Designing a nanobody against a Pseudomonas phage tail protein

The target was a phage tail protein from Pseudomonas, or possibly one domain of it.

Target sequence: MNFPVYAKVGENFQQVGGDCPSGYILMVGARPEDDRAAEYVAMADGTWAIDPMIAYRAAVEIETAWRSAELLVVADQLLRIEDGDPAALSGNDRQWRDYRIQLRAWAEGADHFPDAAYRPVRPVAA

Starting nanobody, numbered sequentially along the chain: DVQLQESGGGLVQAGGSLRLSCAASGSISRFNLLGWWRQAPGKEREFVARISKRGLTSLADSVKGRFTISIDSAENTLALQMNRLKPEDTAVYYCFAERSSQYWGQGTQVTVSS

Folding the sequences together gives this model.
Amino acid sequence: MNFPVYAKVGENFQQVGGDCPSGYILMVGARPEDDRAAEYVAMADGTWAIDPMIAYRAAVEIETAWRSAELLVVADQLLRIEDGDPAALSGNDRQWRDYRIQLRAWAEGADHFPDAAYRPVRPVAA
Amino acid sequence: DVQLQESGGGLVQAGGSLRLSCAASGSISRFNLLGWWRQAPGKEREFVARISKRGLTSLADSVKGRFTISIDSAENTLALQMNRLKPEDTAVYYCFAERSSQYWGQGTQVTVSS
């Protein structure tokens, strides 16, 4: 049984079934069910499309969260290196400190941010 | 079948804070979208905040800077932190979840006195 889908042009929310609310239109189909569900908006032609501004904000949030998590890894790694901990990851103190500097710079305004392909890269074995 | 239950509503003075929680039957991580909507007496239900599976948050203009939406995976709950509350925030707040179907909670009353 296919339920009608309604949405307001420019908005993400969809109503599945029932009567069309005031200001809504009948959509051709439901919003795509994928990881980017929150990035779609209803178009005037009844289709769903990724909003570039929402997609950019999503990428910024993802890269910011990744950077924050990596900074915690660096902090732990530098302590392990100082302790002589055999569980320390590859790379020396200087390399991990240089990576931390790169992570701090990885923010809005940086070249290529928030393109994940250009993330700072962890040290590798010397 | 999904059941959503809000908690944390109540009476608070203007400028105060409340934290709403929404518990789900089953894993909350299965939903593509989670959110909060509110309805004041005599008004249509309006969007407040949304969070996606990837952690993308969106807030209504009227609550930006004051409200924060988050997922607590350990407690299997959706939360709404509401700060600097105003009388116009008075409403019944509904938890919302979506995957293929859409699910709504029963609502929790928030009353902000001047």

All structures and effects on binding described here were predicted by computation, and none was measured in a laboratory.

Candidate 1. The mutation Gln102Asn, in the binder's CDR3, scored above the starting design and became the running best. Glutamine had hydrogen bonded to the backbone of target Gln14 and Val16. Asparagine, which carries the same amide on a side chain one carbon shorter, kept those bonds, while binder Ser100 gained a backbone hydrogen bond to target Glu33. The shorter reach may have let the loop settle more comfortably against the target.

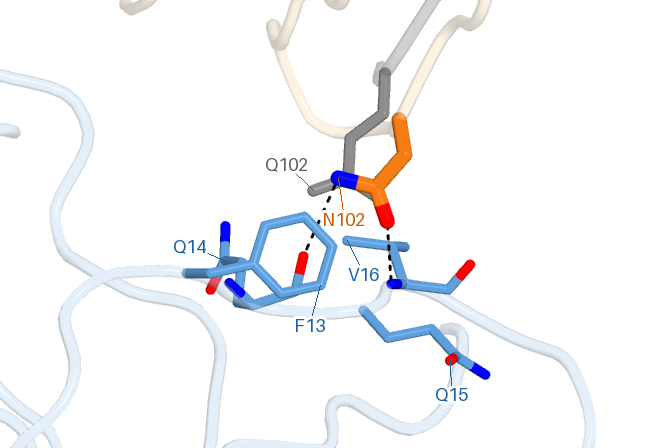
Gln102Asn, with the old side chain in gray, the new one in orange, and target Phe13, Gln14, Gln15 and Val16 in blue. Dashes in these pictures mark polar contacts in a single prediction; some don't hold up in repeat predictions, and the text doesn't count them.

Candidate 2. Ser58Ile in CDR2 and Ser100Arg in CDR3 together scored above the running best, and both were carried forward. Binder Ser58 had made no consistent contact, whereas isoleucine packed against target Ile54, a natural pairing of nonpolar side chains. Arg100 kept the backbone hydrogen bond to target Glu33 but lost the bond made by the serine hydroxyl. Binder Arg50 also began to pack against target Ala38 and hydrogen bond to its backbone. Added hydrophobic contact and a positive charge near a glutamate could each have helped, but neither mutation was tested alone.

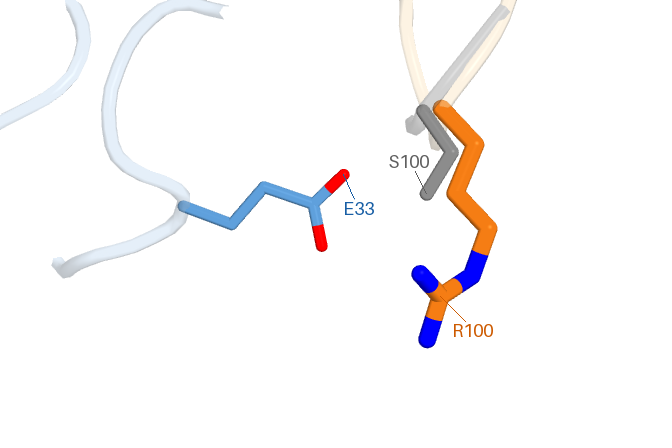
Ser100Arg beside target Glu33.

Candidate 3. Arg50Met, in CDR2, scored far below the running best. Arginine had lain against target Asn12 and Ala38 and hydrogen bonded to the Ala38 backbone. With methionine, the nanobody could not be placed reliably on the target. Methionine is long and flexible but has no side-chain donor for a backbone carbonyl, which suggested that the polar tip of arginine mattered.

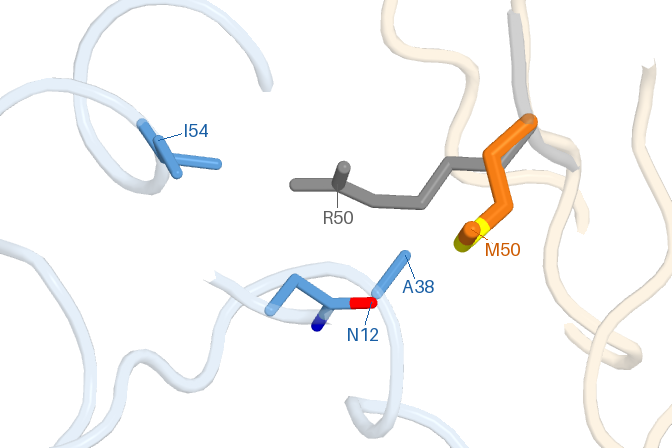
Arg50Met laid onto the earlier design's pose, with target Asn12, Ala38 and Ile54.

Candidate 4. With Asn32Lys in CDR1, the design scored below the running best. Asparagine had packed against target Glu33, but lysine only grazed that residue and target Ala37. Binder Arg54 also lost its packing against target Asp35, and binder Arg100 lost its backbone hydrogen bond to Glu33. Placing a positive charge near a glutamate thus produced no salt bridge, and the longer side chain may have unsettled the neighboring loops.

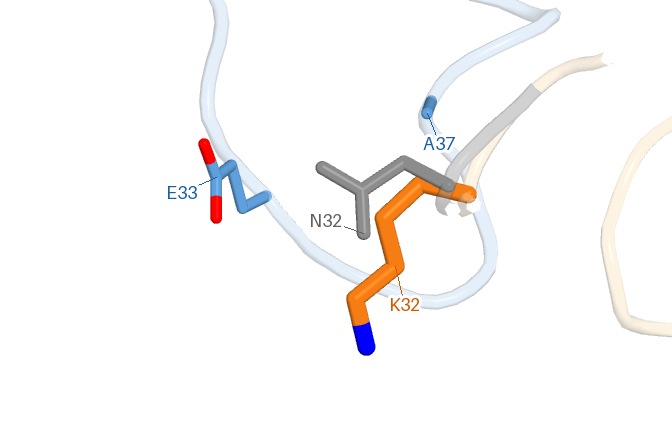
Asn32Lys with target Glu33 and Ala37.

Candidate 5. The CDR3 pair Glu98Leu and Ser101Met scored far below the running best. Binder Glu98 had formed a salt bridge with target Arg31 and had both packed against and hydrogen bonded to target Gln14, while Ser101 had only brushed target Val16. The double mutant gave no dependable model of the complex. Leucine can make neither polar interaction, so the loss of Glu98 was the likelier cause, although a contribution from methionine could not be excluded.

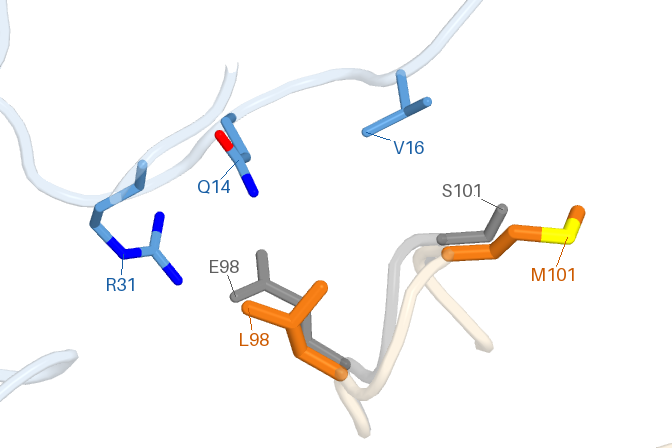
Glu98Leu and Ser101Met laid onto the earlier design's pose, with target Gln14, Val16 and Arg31.

Candidate 6. Arg50Ser, in CDR2, scored far below the running best. The binder's position became uncertain, so no new contacts could be assigned. Serine can donate a hydrogen bond, but it was probably too short to reach the backbone of target Ala38 or to fill the space that arginine had occupied beside target Asn12. Polarity alone appeared insufficient.

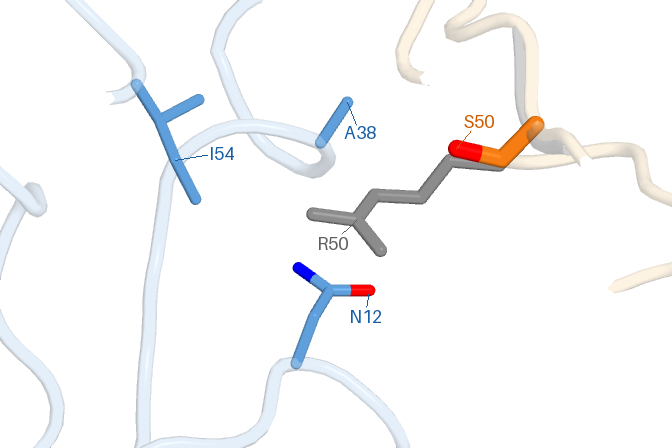
Arg50Ser superimposed on the earlier design's pose, with target Asn12, Ala38 and Ile54.

Candidate 7. Ser101Asn, in CDR3, scored about level with the running best and was not kept. Like serine, asparagine made only glancing contact with target Val16. A salt bridge appeared between binder Arg54 and target Asp35 without bringing an overall gain. Position 101 seemed to lie at the margin of the interface, where one small polar residue could stand in for another.

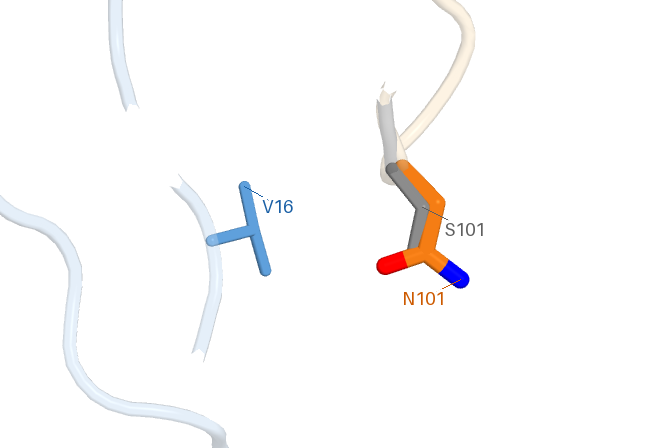
Ser101Asn beside target Val16.

Candidate 8. The CDR2 mutation Arg54Tyr scored far below the running best. Arginine had packed against target Asp35 and formed a salt bridge with target Glu39, despite lying near the like charge of target Arg36. No convincing arrangement of the two proteins emerged with tyrosine. Any relief from repulsion was apparently outweighed by exchanging a flexible, charged side chain for a rigid, neutral ring at this largely acidic patch.

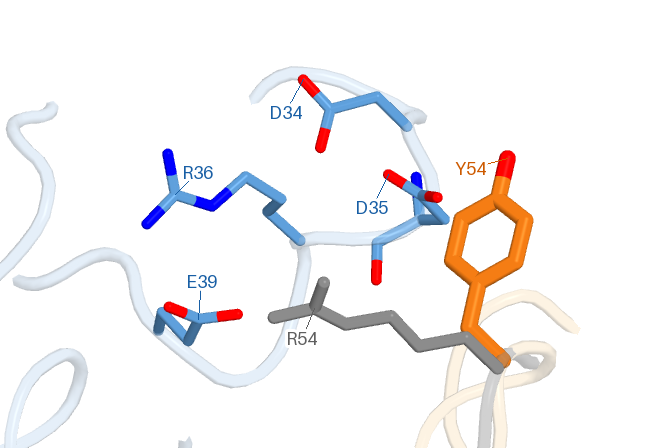
Arg54Tyr laid onto the earlier design's pose, with target Asp34, Asp35, Arg36 and Glu39.

Candidate 9. Combining Arg54Glu in CDR2 with Arg100Asp in CDR3 gave a design that scored below the running best. Glu54 still packed against target Asp35, but the salt bridge to target Glu39 was gone. Asp100 lost the backbone hydrogen bond to target Glu33 and only skimmed target Val16, although binder Asn32 gained a hydrogen bond to Glu33. Two new negative charges probably suited this acidic stretch poorly, but their separate effects were unknown.

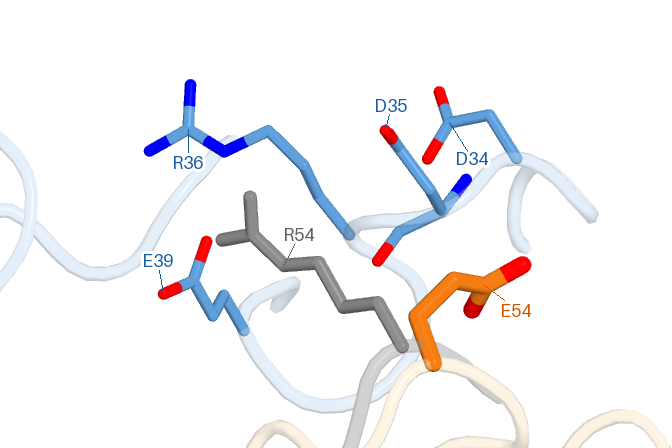
Arg54Glu with target Asp34, Asp35, Arg36 and Glu39.

Candidate 10. Arg54Phe, in CDR2, scored far below the running best. As with tyrosine, the complex could not be modelled with confidence. Phenylalanine could not replace the salt bridge to target Glu39, yet the candidate carrying Glu54 had also lacked that bridge and had suffered less. An aromatic ring therefore seemed to carry a further cost, perhaps because it fitted poorly among the charged side chains around target Asp35.

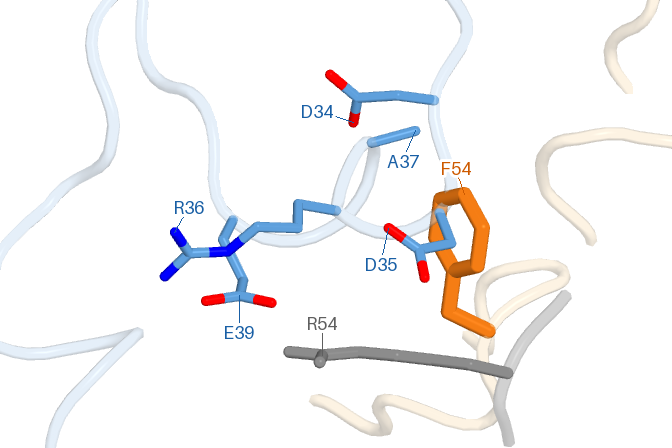
Arg54Phe superimposed on the earlier design's pose, with target Asp34, Asp35, Arg36, Ala37 and Glu39.

Candidate 11. Glu98Asp, in CDR3, scored about the same as the running best, and glutamate was retained. Aspartate preserved the hydrogen bond to target Gln14 and the salt bridge with target Arg31, though it no longer packed against Gln14. Binder Asn102 regained a hydrogen bond to the target Val16 backbone, lost in candidate 2, and gave up its packing against target Phe13. The carboxylate at position 98 appeared to matter more than the length of the chain carrying it.

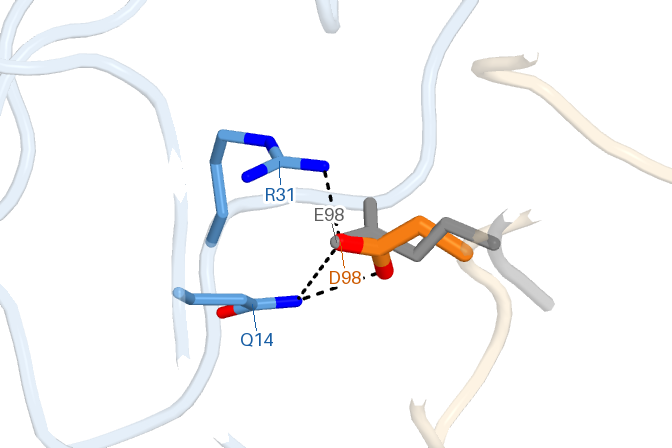
Glu98Asp with target Gln14 and Arg31.

Candidate 12. With Arg50Leu in CDR2, the design scored far below the running best. No trustworthy placement on the target was found. Leucine offered nonpolar bulk but no side-chain hydrogen bond to the backbone of target Ala38. Together with the methionine and serine results, this suggested that the site needed both reach and a hydrogen bond donor, which arginine supplied in one side chain.

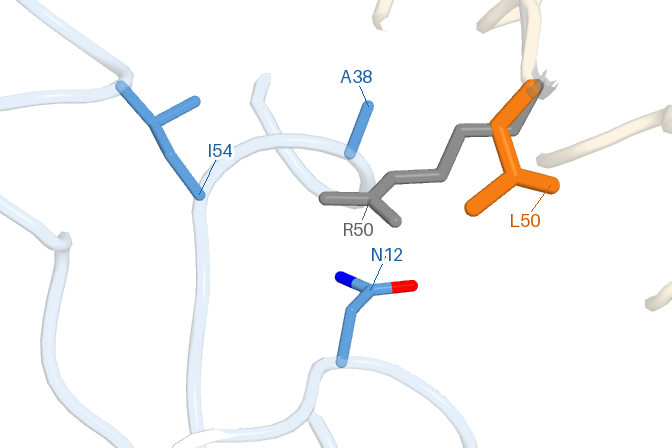
Arg50Leu laid onto the earlier design's pose, with target Asn12, Ala38 and Ile54.

Candidate 13. Asn102Arg, in CDR3, scored far below the running best. Arginine still packed against target Phe13, but it lost the hydrogen bond to the target Gln14 backbone and brought a positive charge close to target Arg31. Binder Phe96 lost contact with Phe13, and binder Glu98 lost its hydrogen bond to Gln14. Packing against target Glu33 passed from binder Asn32 to Arg100. Repulsion and extra bulk plausibly disturbed a region that had accommodated both neutral amides.

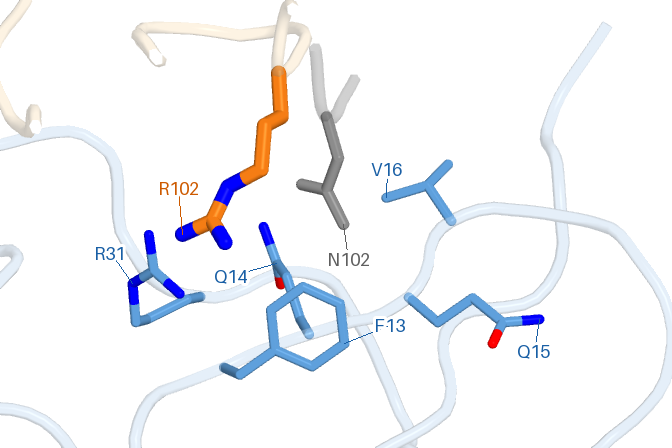
Asn102Arg with target Phe13, Gln14, Gln15, Val16 and Arg31.

Candidate 14. Leu33Phe in CDR1 and Ile58Phe in CDR2 together scored far below the running best. Binder Phe33 kept leucine's contacts with target Ala37 and Ala38 and added target Arg31, while binder Phe58 touched target Ala38 and Arg57 as well as Ile54. Binder Asn102 regained its bond to the target Val16 backbone. However, binder Arg54 lost its salt bridge with target Glu39 and no longer lay near target Arg36, and binder Asn32 lost contact with target Glu33. The larger rings may have displaced useful interactions, though neither could be blamed individually.

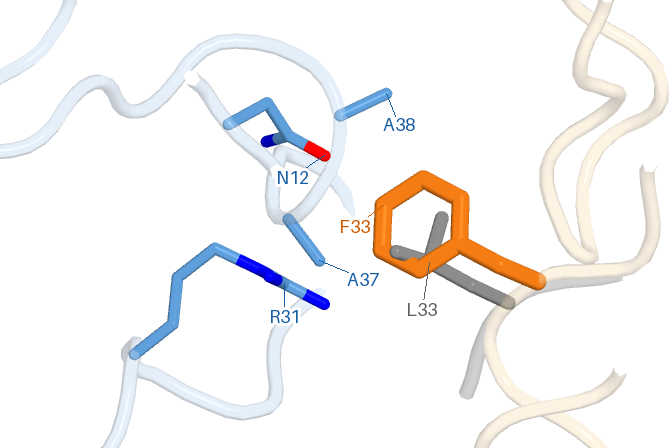
Leu33Phe with target Asn12, Arg31, Ala37 and Ala38.

Candidate 15. The CDR1 mutation Leu33Gly scored far below the running best. Leucine had rested against target Ala37 and Ala38, a small nonpolar patch on a helix, and with glycine the binder had no well-defined position. Removing the side chain probably left that patch uncovered and may also have made the loop more flexible.

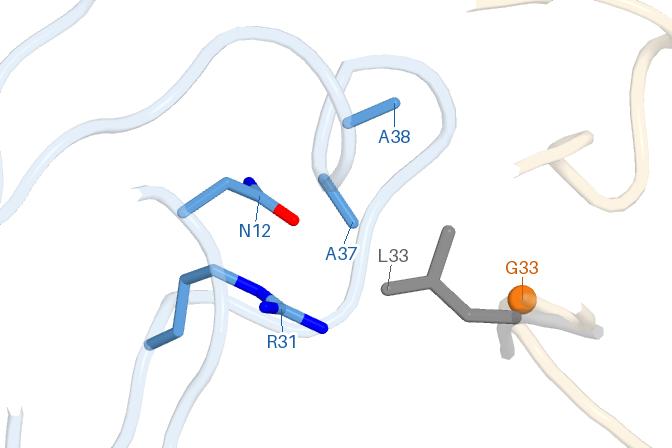
Leu33Gly laid onto the earlier design's pose, with target Asn12, Arg31, Ala37 and Ala38.

Candidate 16. Leu33Tyr, at the same position, scored below the running best. Tyrosine kept the contacts with target Ala37 and Ala38 and added packing and a hydrogen bond with target Asn12, while binder Asn32 reached Ala37. In exchange, packing was lost between binder Arg54 and target Asp35, and between binder Glu98 and target Gln14. Leucine seemed closest to the size this site favored, with glycine too small and a ring gaining contacts at its neighbors' expense.

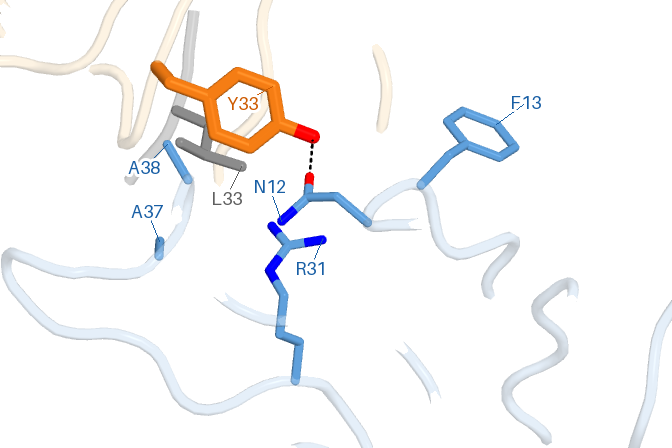
Leu33Tyr with target Asn12, Phe13, Arg31, Ala37 and Ala38.

Candidate 17. Leu56Ala, in CDR2, scored above the running best and was carried forward. Leucine had packed against target Glu39 and Ala58, and alanine kept only the Ala58 contact. Nearby, binder Ser52 gained a hydrogen bond to the target Asp35 backbone and packing against target Ala38, and binder Lys53 came to rest against Asp35. Binder Asn102 lost its contact with target Phe13. Trimming the side chain may have let the rest of CDR2 approach the target more closely.

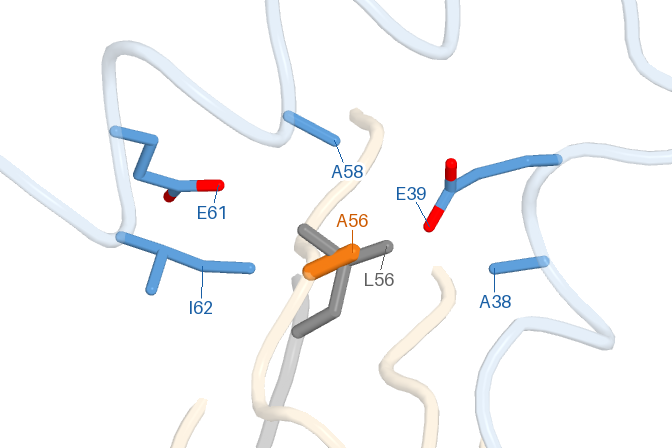
Leu56Ala with target Ala38, Glu39, Ala58, Glu61 and Ile62.

Candidate 18. Ala56Phe scored below the new running best. The ring spread across target Glu39, Ile54, Arg57, Ala58 and Glu61, but other CDR2 contacts gave way. Binder Ser52 no longer packed against target Ala38, the backbones of binder Arg54 and target Asp35 lost their hydrogen bond, and binder Thr57 lost its backbone bond to target Glu61. With alanine ahead of both leucine and phenylalanine, bulk here appeared to hinder the seating of the loop.

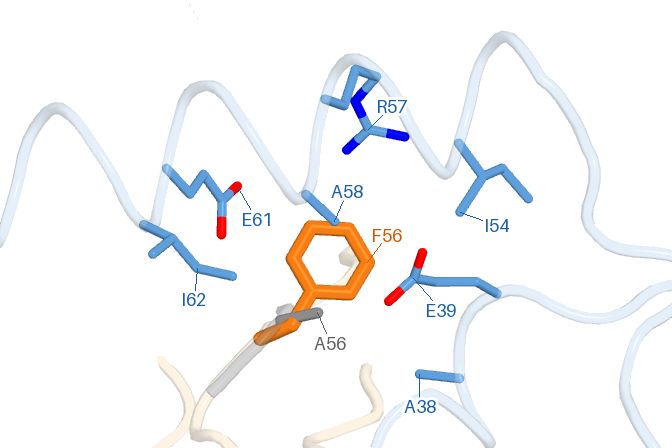
Ala56Phe with target Ala38, Glu39, Ile54, Arg57, Ala58, Glu61 and Ile62.

Candidate 19. Asn32Tyr, in CDR1, scored roughly on a par with the running best and was not adopted. Tyrosine maintained the packing against target Glu33 and extended it to target Asp34, with no clear benefit. Since lysine had loosened the Glu33 contact and scored lower, preserving that contact may have mattered more than side-chain size.

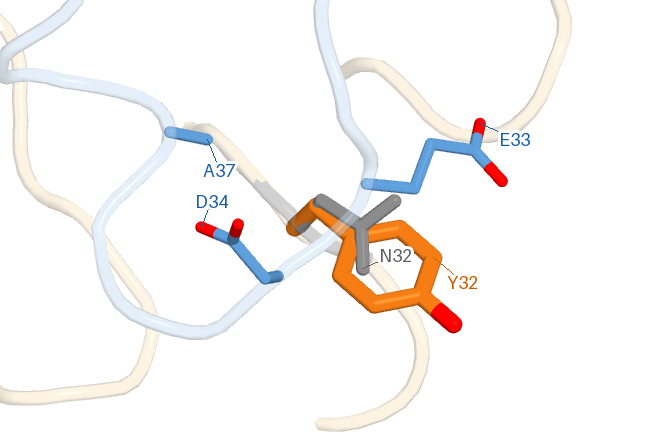
Asn32Tyr with target Glu33, Asp34 and Ala37.

The best design overall was candidate 17, carrying Leu56Ala, Ser58Ile, Ser100Arg and Gln102Asn. It scored far above the starting nanobody, and its interface was predicted with moderate confidence.

Final sequence: DVQLQESGGGLVQAGGSLRLSCAASGSISRFNLLGWWRQAPGKEREFVARISKRGATILADSVKGRFTISIDSAENTLALQMNRLKPEDTAVYYCFAERRSNYWGQGTQVTVSS

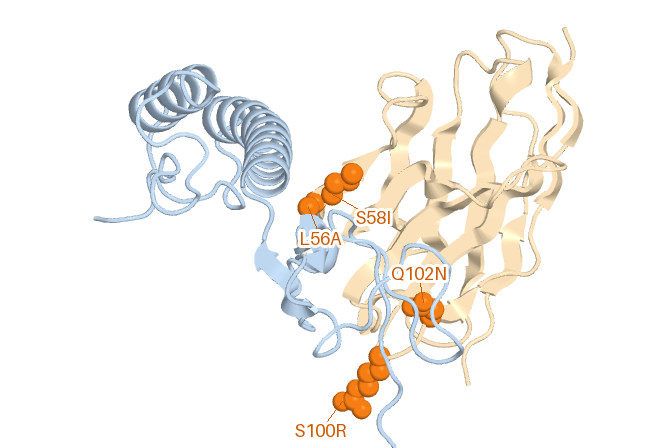
The whole final complex, with the target in pale blue, the binder in pale orange and the side chains that differ from the start as orange spheres.

Along the target's acidic loop and adjoining helices, the predictions favored two arginines in CDR2: Arg50 to reach the backbone of target Ala38, and Arg54 to pair with target Glu39. They also favored modest nonpolar side chains, with binder Leu33 covering target Ala37 and Ala38 and a small Ala56 apparently leaving room for the loop's hydrogen bonds. Binder Ile58, against target Ile54, and Arg100, salt bridged to target Glu33 in the final model, were favored as a pair.

Around target Phe13, Gln14 and Arg31, the predictions favored a carboxylate of either length at binder position 98 and a short neutral amide at 102. Binder Trp37, Phe96 and Trp104 packed against Phe13 but were never varied, while positions 32 and 101 tolerated some change. For stronger predicted binding, the changes to avoid were replacing Arg50 or Arg54, removing the side chain at 33, adding positive charge at 32 or 102, and placing aromatic rings at 33, 54 or 56. Larger side chains often touched more of the target, but the designs scored lower when established contacts were displaced.